The target is a bacterial precorrin-6Y C5,15-methyltransferase.

Target sequence: MPSAHDAPSVSDASVSDTAAPVAAATSPGASTPGTPASDDWGLTPGLPEEAYEHDGQITKREVRAVTLALLAPRPGELLWDVGGGSGSIGIEWLRAHESCRAVTVEPRADRAERITRNAATLGAPGLEVVVGRAPEALDGLPTPDAVFVGGGLTAPGLLDLCLAALRPGGRIVANAVTHETEALLLAAHRRHGGFLGRIAVERVGHIGGFTAWTPSRAITTWSATIGS

Starting minibinder: SDADRRLRRALRRALRRRIREIREDPVLFDEDFIVTAELTRRAIRRGRLELARRLARMLAAGMKEKREEAAAEADGDEDDQ

Here is the predicted structure of the unmutated complex.
């Protein structure tokens, strides 16, 4: 088979502080120009960041894998993906089973267009994308079995709406990087219980001709099952 | 149904009372309560009465918690003097 996988600088796109060799920019999805990349990736949650078109605002793959495990998709279930970013959570929810459904809500139209392209490329063309700002954009959507909030949780009324809309036995997962959002998760955990944890990821990076650990901003995660 | 009509009326009445409380009490004047009240009103208007009931409960619980926090701070301030 082709030698493209032996490209020596399969480096994480988030680690680029030195001039990398120009020939080292190959990713698995780019090995065959013009070919859809929907089958180039494994089946488990946590696709590499380079599988997505994104503007740098994408959940790290390690955090996404944990997030999907907490959301626990089951056949036929509907996800509300609030603050869609690159669409990765909604897309990976749909990849869990062909009957899963998802609605991703994203206030920026340019990001929403990118989410739609990612969904088609990654084998999740059924992702429904709503352009609008939560909580208002959630009005009239079908009852969710699960909710993910990756952004905008500080919007007044958003957490209340998500919790009220969930079916009994439904799950919510929210991730925070800022102190303001973390404070809401701490309060939510005090009020509703569930899991509260923190995920810190470090990856190899470059400092000149040497390598070092490059930390990412730690993520606080809260999840709960409603009616437990 | 008659039960739905009764529930809708009860929810509207309770919501008016909550909105008045939010407007009239500086402790409760909070954008989160204002928006949750509006979400409740929209749910009632759209006939989503179980959603409206849950939102109304969460609004009432949040307002109660806010009053209790304010009362505890007032007691602590007196003790600190």
């Amino acid at each position: 088979m082709p030698s493209a996988h032996d490209a020596p600088s399969v480096s994480d796109a988030s680690v680029s502080d030195t001039a990398a060799p120009v020939a080292a920019a190959t990713s698995p999805g780019a090995s065959t120009p013009g070919t859809p990349a929907s089958d180039d990736w494994g089946l488990t949650p946590g696709l590499p960041e380079e599988a997505y078109e994104h503007d740098g605002q994408i959940t790290k793959r390690e955090v996404r894998a944990v997030t999907l495990a907490l959301l626990a998709p089951r056949p036929g279930e509907l996800l509300w993906d609030v603050g869609g970013g690159s669409g990765s959570i909604g897309i990976e929810w749909l990849r869990a089973h062909e009957s899963c459904r998802a609605v991703t809500v994203e206030p920026r139209a340019d990001r929403a267009e990118r989410i739609t392209r990612n969904a088609a490329t990654l084998g999740a063309p059924g992702l429904e994308v709503v352009v609008g700002r939560a909580p208002e954009a959630l009005d009239g959507l079908p009852t969710p079995d699960a909710v993910f909030v990756g952004g905008g949780l500080t919007a007044p009324g958003l957490l209340d709406l998500c919790l009220a809309a969930l079916r009994p036995g439904g799950r919510i997962v929210a991730n925070a990087v800022t102190h303001e959002t973390e404070a809401l998760l701490l309060a939510a955990h005090r009020r509703h219980g569930g899991f509260l944890g923190r995920i810190a990821v470090e990856r190899v990076g470059h400092i000149g001709g040497f390598t070092a650990w490059t930390p990412s901003r730690a993520i606080t995660t809260w999840s709960a099952t409603i009616g437990s | 149904s008659d039960a739905d009509r009764r529930l809708r009326r009860a929810l509207r009445r309770a919501l008016r009372r909550r909105i008045r409380e939010i407007r009239e009490d500086p402790v409760l004047f909070d954008e989160d309560f204002i928006v949750t009240a509006e979400l409740t009103r929209r749910a009632i208007r759209r006939g989503r009465l179980e959603l409206a009931r849950r939102l109304a409960r969460m609004l009432a619980a949040g307002m109660k918690e806010k009053r209790e926090e304010a009362a505890a701070e007032a007691d602590g301030d007196e003790d600190d003097q």

Every structure and outcome here is a computed prediction, not a measurement.

## Mutant 1: Asp32Trp and Met58Ile

Should the starting binder take on Asp32Trp and Met58Ile, it is predicted to hold the target far more weakly. Asp32, on binder helix 2, hydrogen-bonds to the backbone of target Gly157, while Met58, on helix 3, rests against target Asp160, Leu163 and Ala164. The mutant cannot be placed reliably. A bulky ring or a β-branched side chain could spoil the fit, but their effects are not separable here. The starting design remains the current lead.

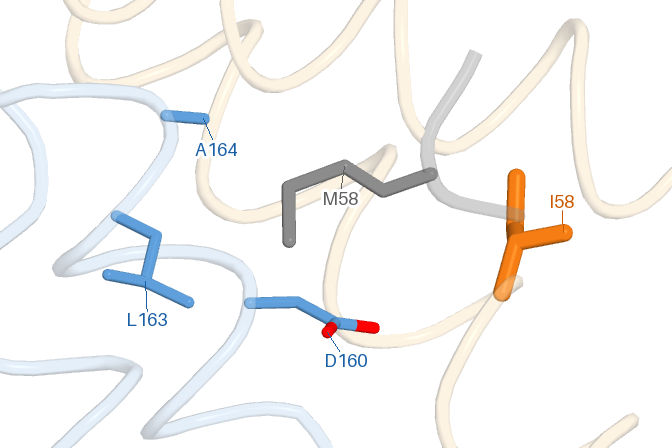
Met58Ile overlaid on the earlier pose, with the old side chain gray, the new one orange, and target Asp160, Leu163 and Ala164 blue. Throughout, dashed lines are the polar contacts of just the one model drawn; only those that persist from model to model count as bonds in the text.

## Mutant 2: Arg46Lys

Compared with the current lead, the Arg46Lys mutant has about equivalent predicted binding. Arg46, on binder helix 2, both lies against target Asp139 and forms a salt bridge with it. Lysine gives up the packing but keeps the bridge, suggesting that the positive charge matters most. With nothing gained, arginine stays.

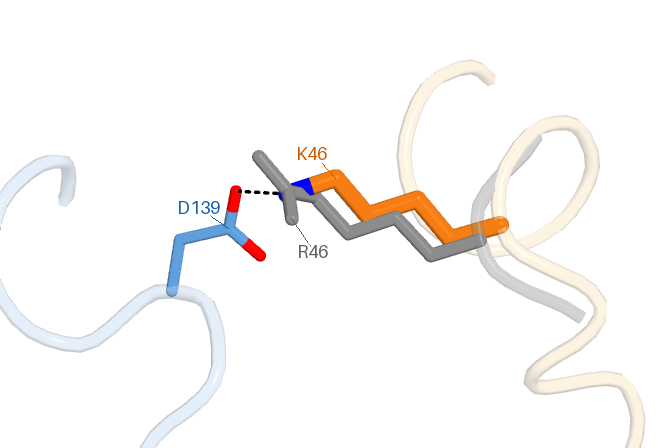
Arg46Lys beside target Asp139.

## Mutant 3: Asp32Ile

Modelled affinity following Asp32Ile drops sharply. Isoleucine's side chain cannot reproduce the hydrogen bond to the target Gly157 backbone, and no dependable binding mode emerges. Changing position 32 is therefore enough to do the damage, probably because that backbone needs a polar partner. The mutation is discarded.

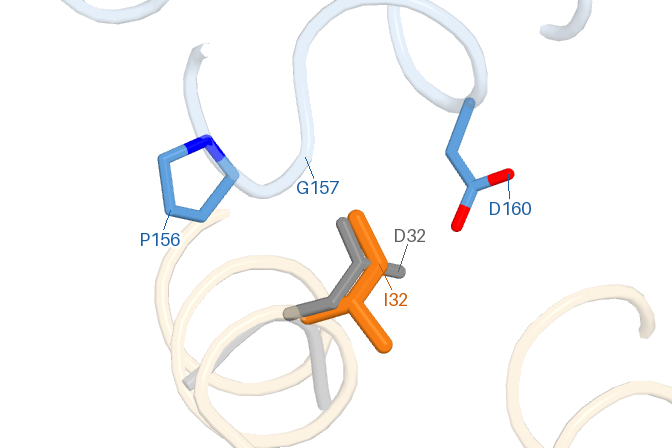
Asp32Ile superimposed on the earlier pose, near target Pro156, Gly157 and Asp160.

## Mutant 4: Asp32Glu

With Asp32Glu, the binder is expected to hold the target about as tightly as before. Glutamate preserves the hydrogen bond to target Gly157, and its longer chain reaches target Pro156. It also still puts a negative charge near target Asp160, so both the useful bond and the likely repulsion survive. The current lead is unchanged.

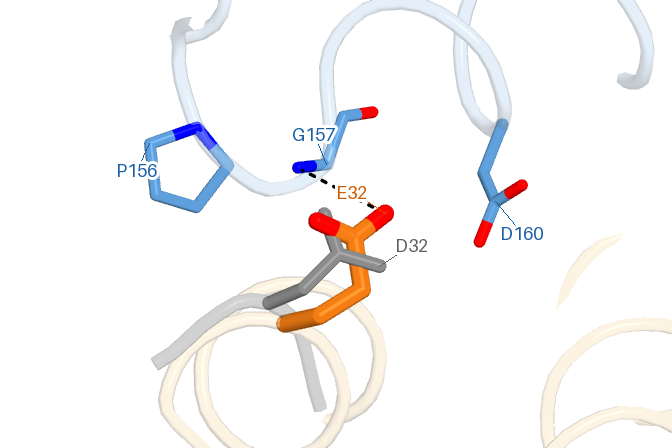
Asp32Glu with target Pro156, Gly157 and Asp160.

## Mutant 5: Glu31Val

Set against the current lead, Glu31Val is predicted to bind much worse. On binder helix 2, either side chain touches target Pro156, but the neighbouring binder Asp32 now loses its hydrogen bond to target Gly157. Valine is β-branched and less comfortable in a helix, so it may disturb the local geometry that bond needs. Glu31 is retained.

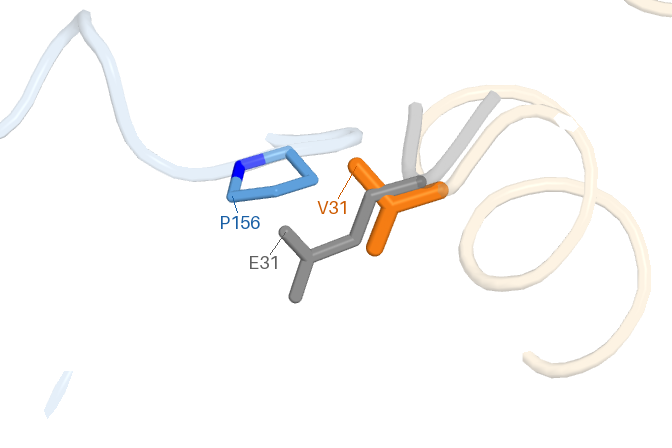
Glu31Val next to target Pro156.

## Mutant 6: Arg23Glu and Asp32Glu

After Arg23Glu and Asp32Glu, computed affinity is roughly maintained. Position 23, on binder helix 1, has no persistent contact with the target in either form. Glu32 again touches target Pro156, bonds to Gly157 and sits near Asp160. Since Asp32Glu alone is also neutral, the charge reversal at 23 appears to matter little. Neither mutation is kept.

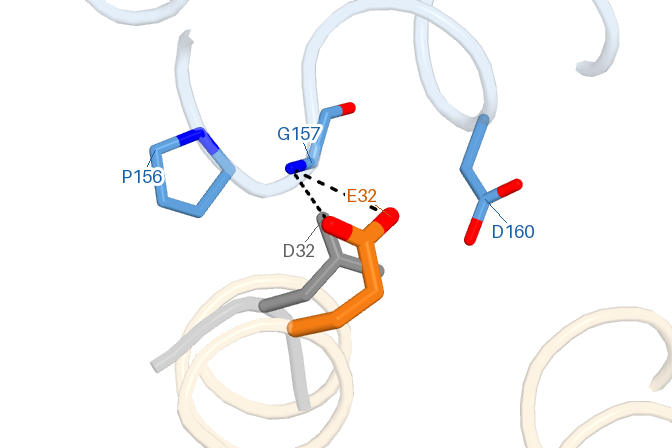
Asp32Glu in the double mutant, with target Pro156, Gly157 and Asp160.

## Mutant 7: Leu39Ala

Should Leu39Ala be adopted, the predicted hold on the target becomes far weaker. Leu39 extends from binder helix 2 onto target Pro135, Gly157 and Leu161. With alanine there is no convincing docked arrangement, most likely because a methyl group cannot cover this largely nonpolar patch. Leucine stays.

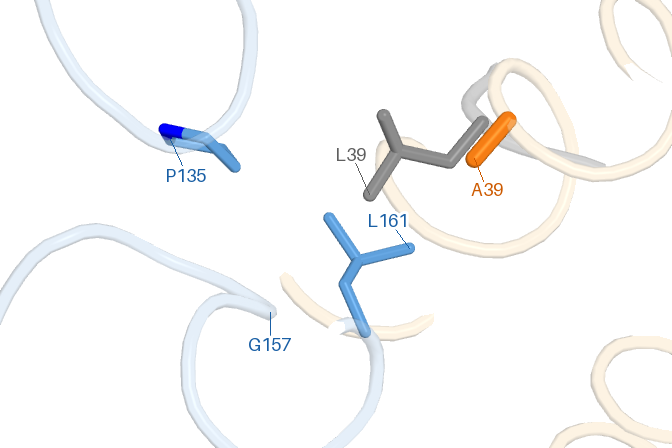
Leu39Ala facing target Pro135, Gly157 and Leu161.

## Mutant 8: Arg42Lys and Arg54Trp

The mutant combining Arg42Lys and Arg54Trp falls well below the current lead in predicted binding. Arg42, on binder helix 2, only grazes target Glu136 and Asp139. Arg54, on helix 3, lies against target Ala164 and hydrogen-bonds to the backbones of Ala164 and Leu166. The mutant's placement is uncertain. Losing arginine's reach and multiple hydrogen-bond donors at 54 is a plausible cause, but this pair does not isolate it. Both are dropped.

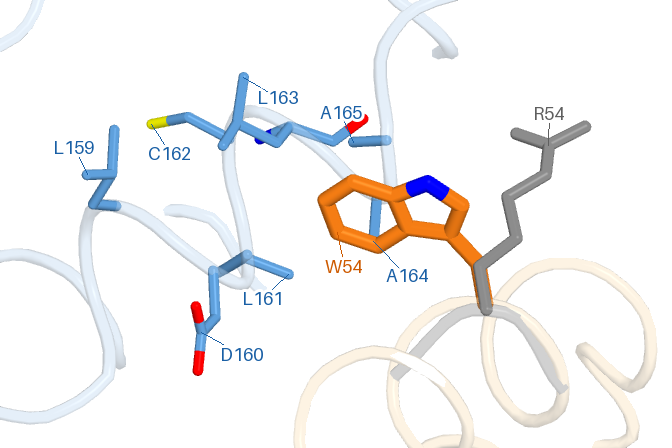
Arg54Trp overlaid on the earlier pose, alongside target residues Leu159 through Ala165.

## Mutant 9: Leu39Gln

Predicted affinity decreases steeply with Leu39Gln. Leucine's contacts with target Pro135, Gly157 and Leu161 give way to a complex that cannot be modelled with confidence. Glutamine is much closer to leucine in size than alanine is, but carries a polar amide. Together, the two substitutions suggest this patch needs hydrophobic bulk, and Leu39 is kept.

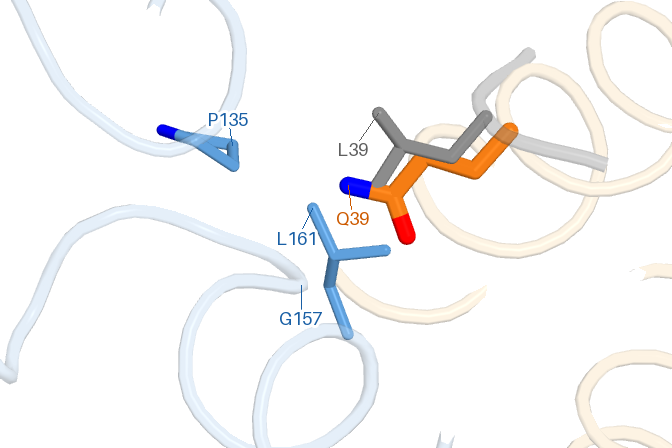
Leu39Gln with target Pro135, Gly157 and Leu161.

## Mutant 10: Val35Asn

A binder carrying Val35Asn is expected to grip the target much more weakly. Val35, on binder helix 2, sits against target Pro156, whereas the mutant finds no well-defined position. An amide may be costly to bury beside proline, and asparagine is also a poor helix former, though neither explanation is established. The current lead stands.

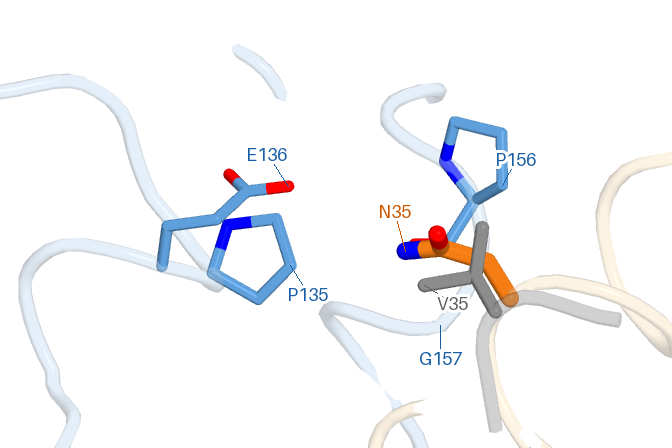
Val35Asn near target Pro135, Glu136, Pro156 and Gly157.

## Mutant 11: Asp32Asn

Weighed against the current lead, Asp32Asn is predicted to bind better. Asparagine keeps the hydrogen bond to the target Gly157 backbone and adds one to target Asp160, although binder Leu39 loses contact with target Pro135.

The amide has nearly the shape of aspartate's carboxylate, but it is neutral and can donate hydrogen bonds. Relieving the repulsion from Asp160 while keeping the backbone bond would explain why asparagine helps, glutamate changes little and isoleucine hurts. This mutant becomes the current lead.

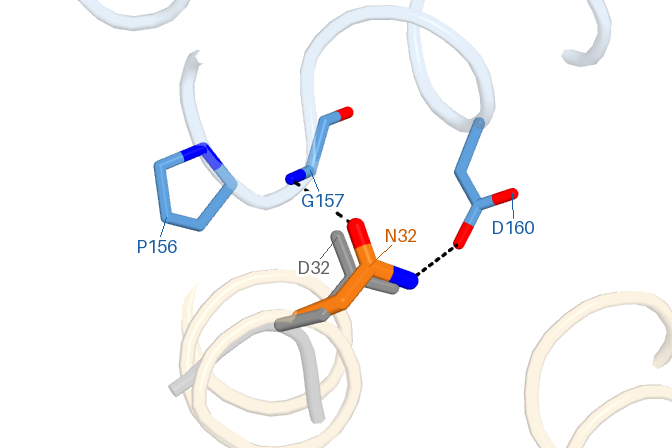
Asp32Asn beside target Pro156, Gly157 and Asp160.

## Mutant 12: Glu31Gln and Arg54Trp

Following Glu31Gln and Arg54Trp, modelled affinity falls far below that of the new lead. Binder Glu31 had been touching target Pro156, and binder Arg54 bonding to the target backbone at Ala164 and Leu166. The mutant yields no trustworthy complex. Both pairs containing Arg54Trp fare badly, which casts suspicion on tryptophan without proving it responsible. Neither mutation goes forward.

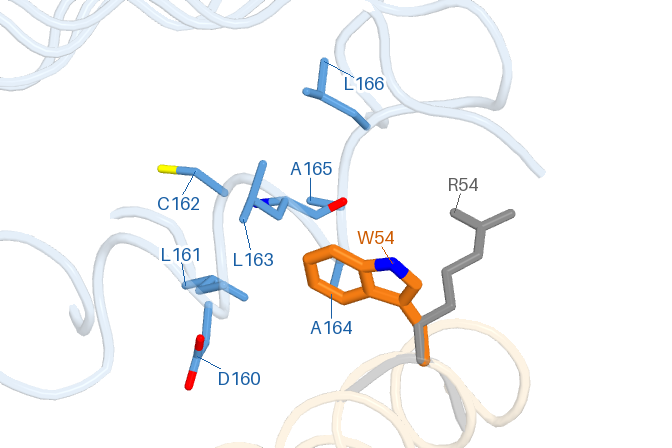
Arg54Trp placed on the earlier pose, with target residues Asp160 through Leu166.

## Mutant 13: Leu51Phe

If Leu51Phe is introduced, the target is predicted to be held far more loosely. On binder helix 3, phenylalanine contacts target Ala164 and Ala165 just as leucine does. The losses are elsewhere: binder Asn32 no longer bonds to target Asp160, nor binder Arg54 to the target Leu166 backbone. The larger, rigid ring may shift the binder enough to pull these polar groups apart. Leu51 remains.

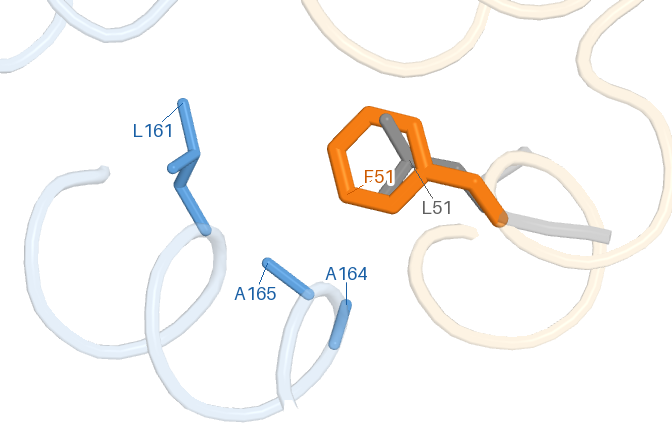
Leu51Phe against target Leu161, Ala164 and Ala165.

## Mutant 14: Met58Leu

The Met58Leu mutant comes out ahead of the current lead in computed binding. Leucine meets the same target residues as methionine, namely Asp160, Leu163 and Ala164, so the contacts alone do not explain the gain. It suits a helix and has less flexibility to lose on binding, which may contribute. Met58Leu joins Asp32Asn in the current lead.

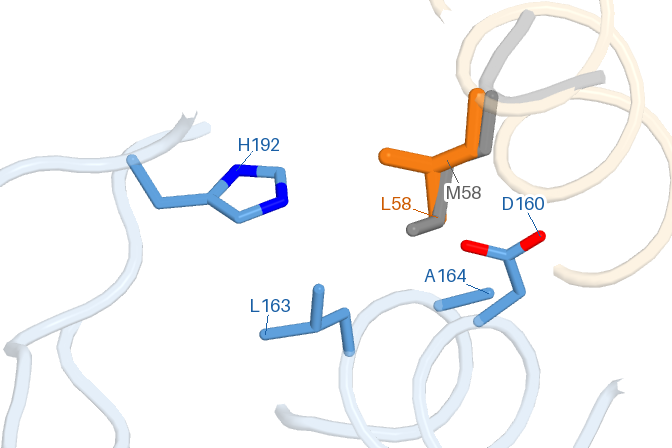
Met58Leu with target Asp160, Leu163, Ala164 and His192.

## Mutant 15: Glu31Met and Val35Lys

Expected affinity after Glu31Met and Val35Lys is essentially unchanged. Methionine takes over glutamate's contact with target Pro156. Lysine keeps the contacts that valine makes in the current lead, with target Pro156 and Gly157, and adds a salt bridge to target Glu136. That bridge may barely repay the cost of shedding water, or the two mutations may offset each other. Neither is adopted.

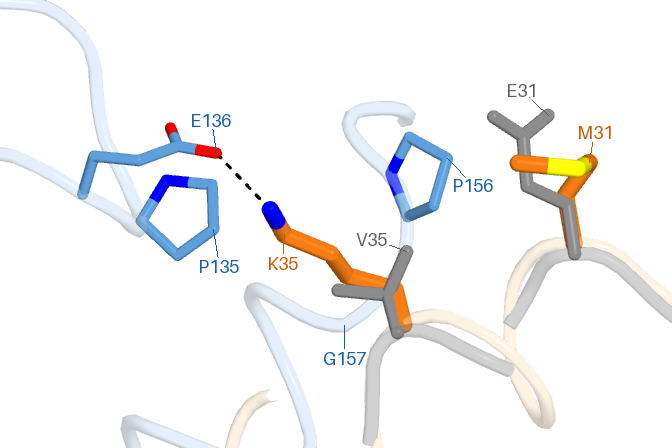
Val35Lys and Glu31Met near target Pro135, Glu136, Pro156 and Gly157.

## Mutant 16: Val35Gly and Ala56Leu

Should Val35Gly and Ala56Leu be made together, the binder is predicted to hold the target more tightly. Glycine only brushes target Pro156 and Gly157, where valine had packed, and position 56 on binder helix 3 makes no lasting target contact before or after.

The surrounding interface does change. Binder Leu39 regains target Pro135, binder Leu51 reaches target Leu161, and Arg48 in the binder's loop forms a salt bridge with target Asp139, while binder Glu31 leaves target Pro156. Removing valine may let the helices settle differently, or Leu56 may adjust the binder's own packing, so neither can take sole credit. Both enter the current lead.

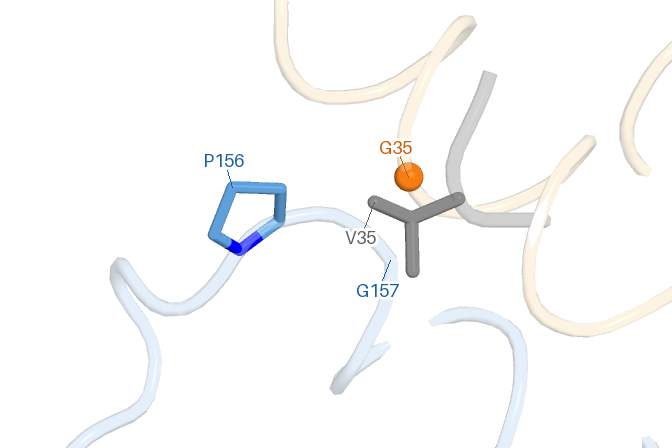
Val35Gly beside target Pro156 and Gly157.

## Mutant 17: Gly35Leu and Arg48Val

Relative to the current lead, the mutant with Gly35Leu and Arg48Val has far poorer predicted binding. Leucine adds bulk where glycine scarcely meets target Pro156 and Gly157, and valine cannot maintain the loop's salt bridge to target Asp139. No reliable binding mode is found. Crowding, the lost charge or both could be responsible, and both mutations are rejected.

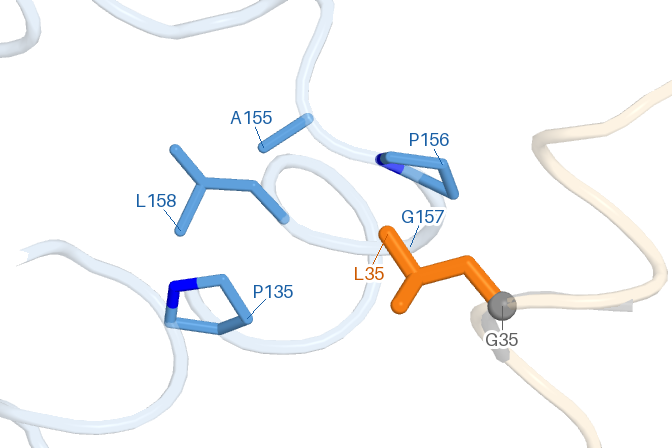
Gly35Leu overlaid on the earlier pose, with target Pro135 and Ala155 through Leu158.

## What the predictions favor

The best design overall carries Asp32Asn, Val35Gly, Ala56Leu and Met58Leu. It is predicted to bind far better than the starting binder, and its interface is modelled with confidence.

Final sequence: SDADRRLRRALRRALRRRIREIREDPVLFDENFIGTAELTRRAIRRGRLELARRLLRLLAAGMKEKREEAAAEADGDEDDQ

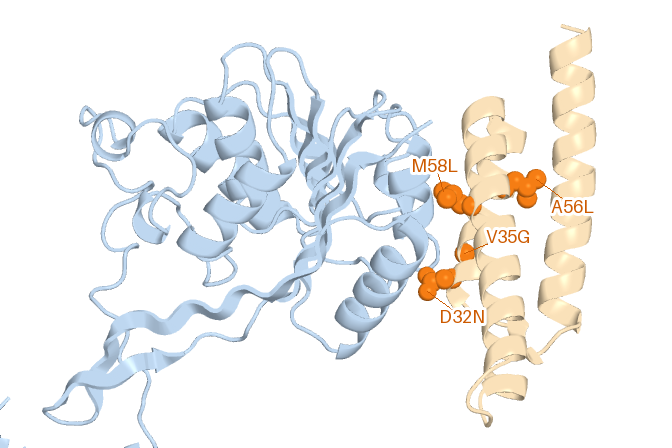
The whole final complex, with the target pale blue, the binder pale orange and the side chains that differ from the start as orange spheres.

The predictions favor an aliphatic centre, with binder Leu39, Leu51, Leu55 and Leu58 covering target Pro135, Gly157 and the helical stretch from Asp160 to Ala165. Avoid shrinking Leu39 or making it polar, and avoid phenylalanine at 51. Leucine is preferred to methionine at 58.

Around that centre, they favor a small, neutral polar residue at binder position 32, bonding to the target Gly157 backbone. An acid is tolerated there, while hydrophobic replacements fare badly. Asn32's extra bond to target Asp160 is not evident in the final model, so removing the charge may be the more durable benefit. Positive side chains at binder 46 and 48 suit target Asp139, and binder Arg54, which bonds to the target Ala164 backbone, is best left alone. Binder Thr36 bonds to target Asp160 and binder Glu65 pairs with target Arg191, though these, like Leu55, are untested by mutation.

Near target Pro156, preferences appear to depend on context. Glycine at binder 35 is favored in combination with Leu56, whereas asparagine at 35 and valine at 31 are each strongly disfavored.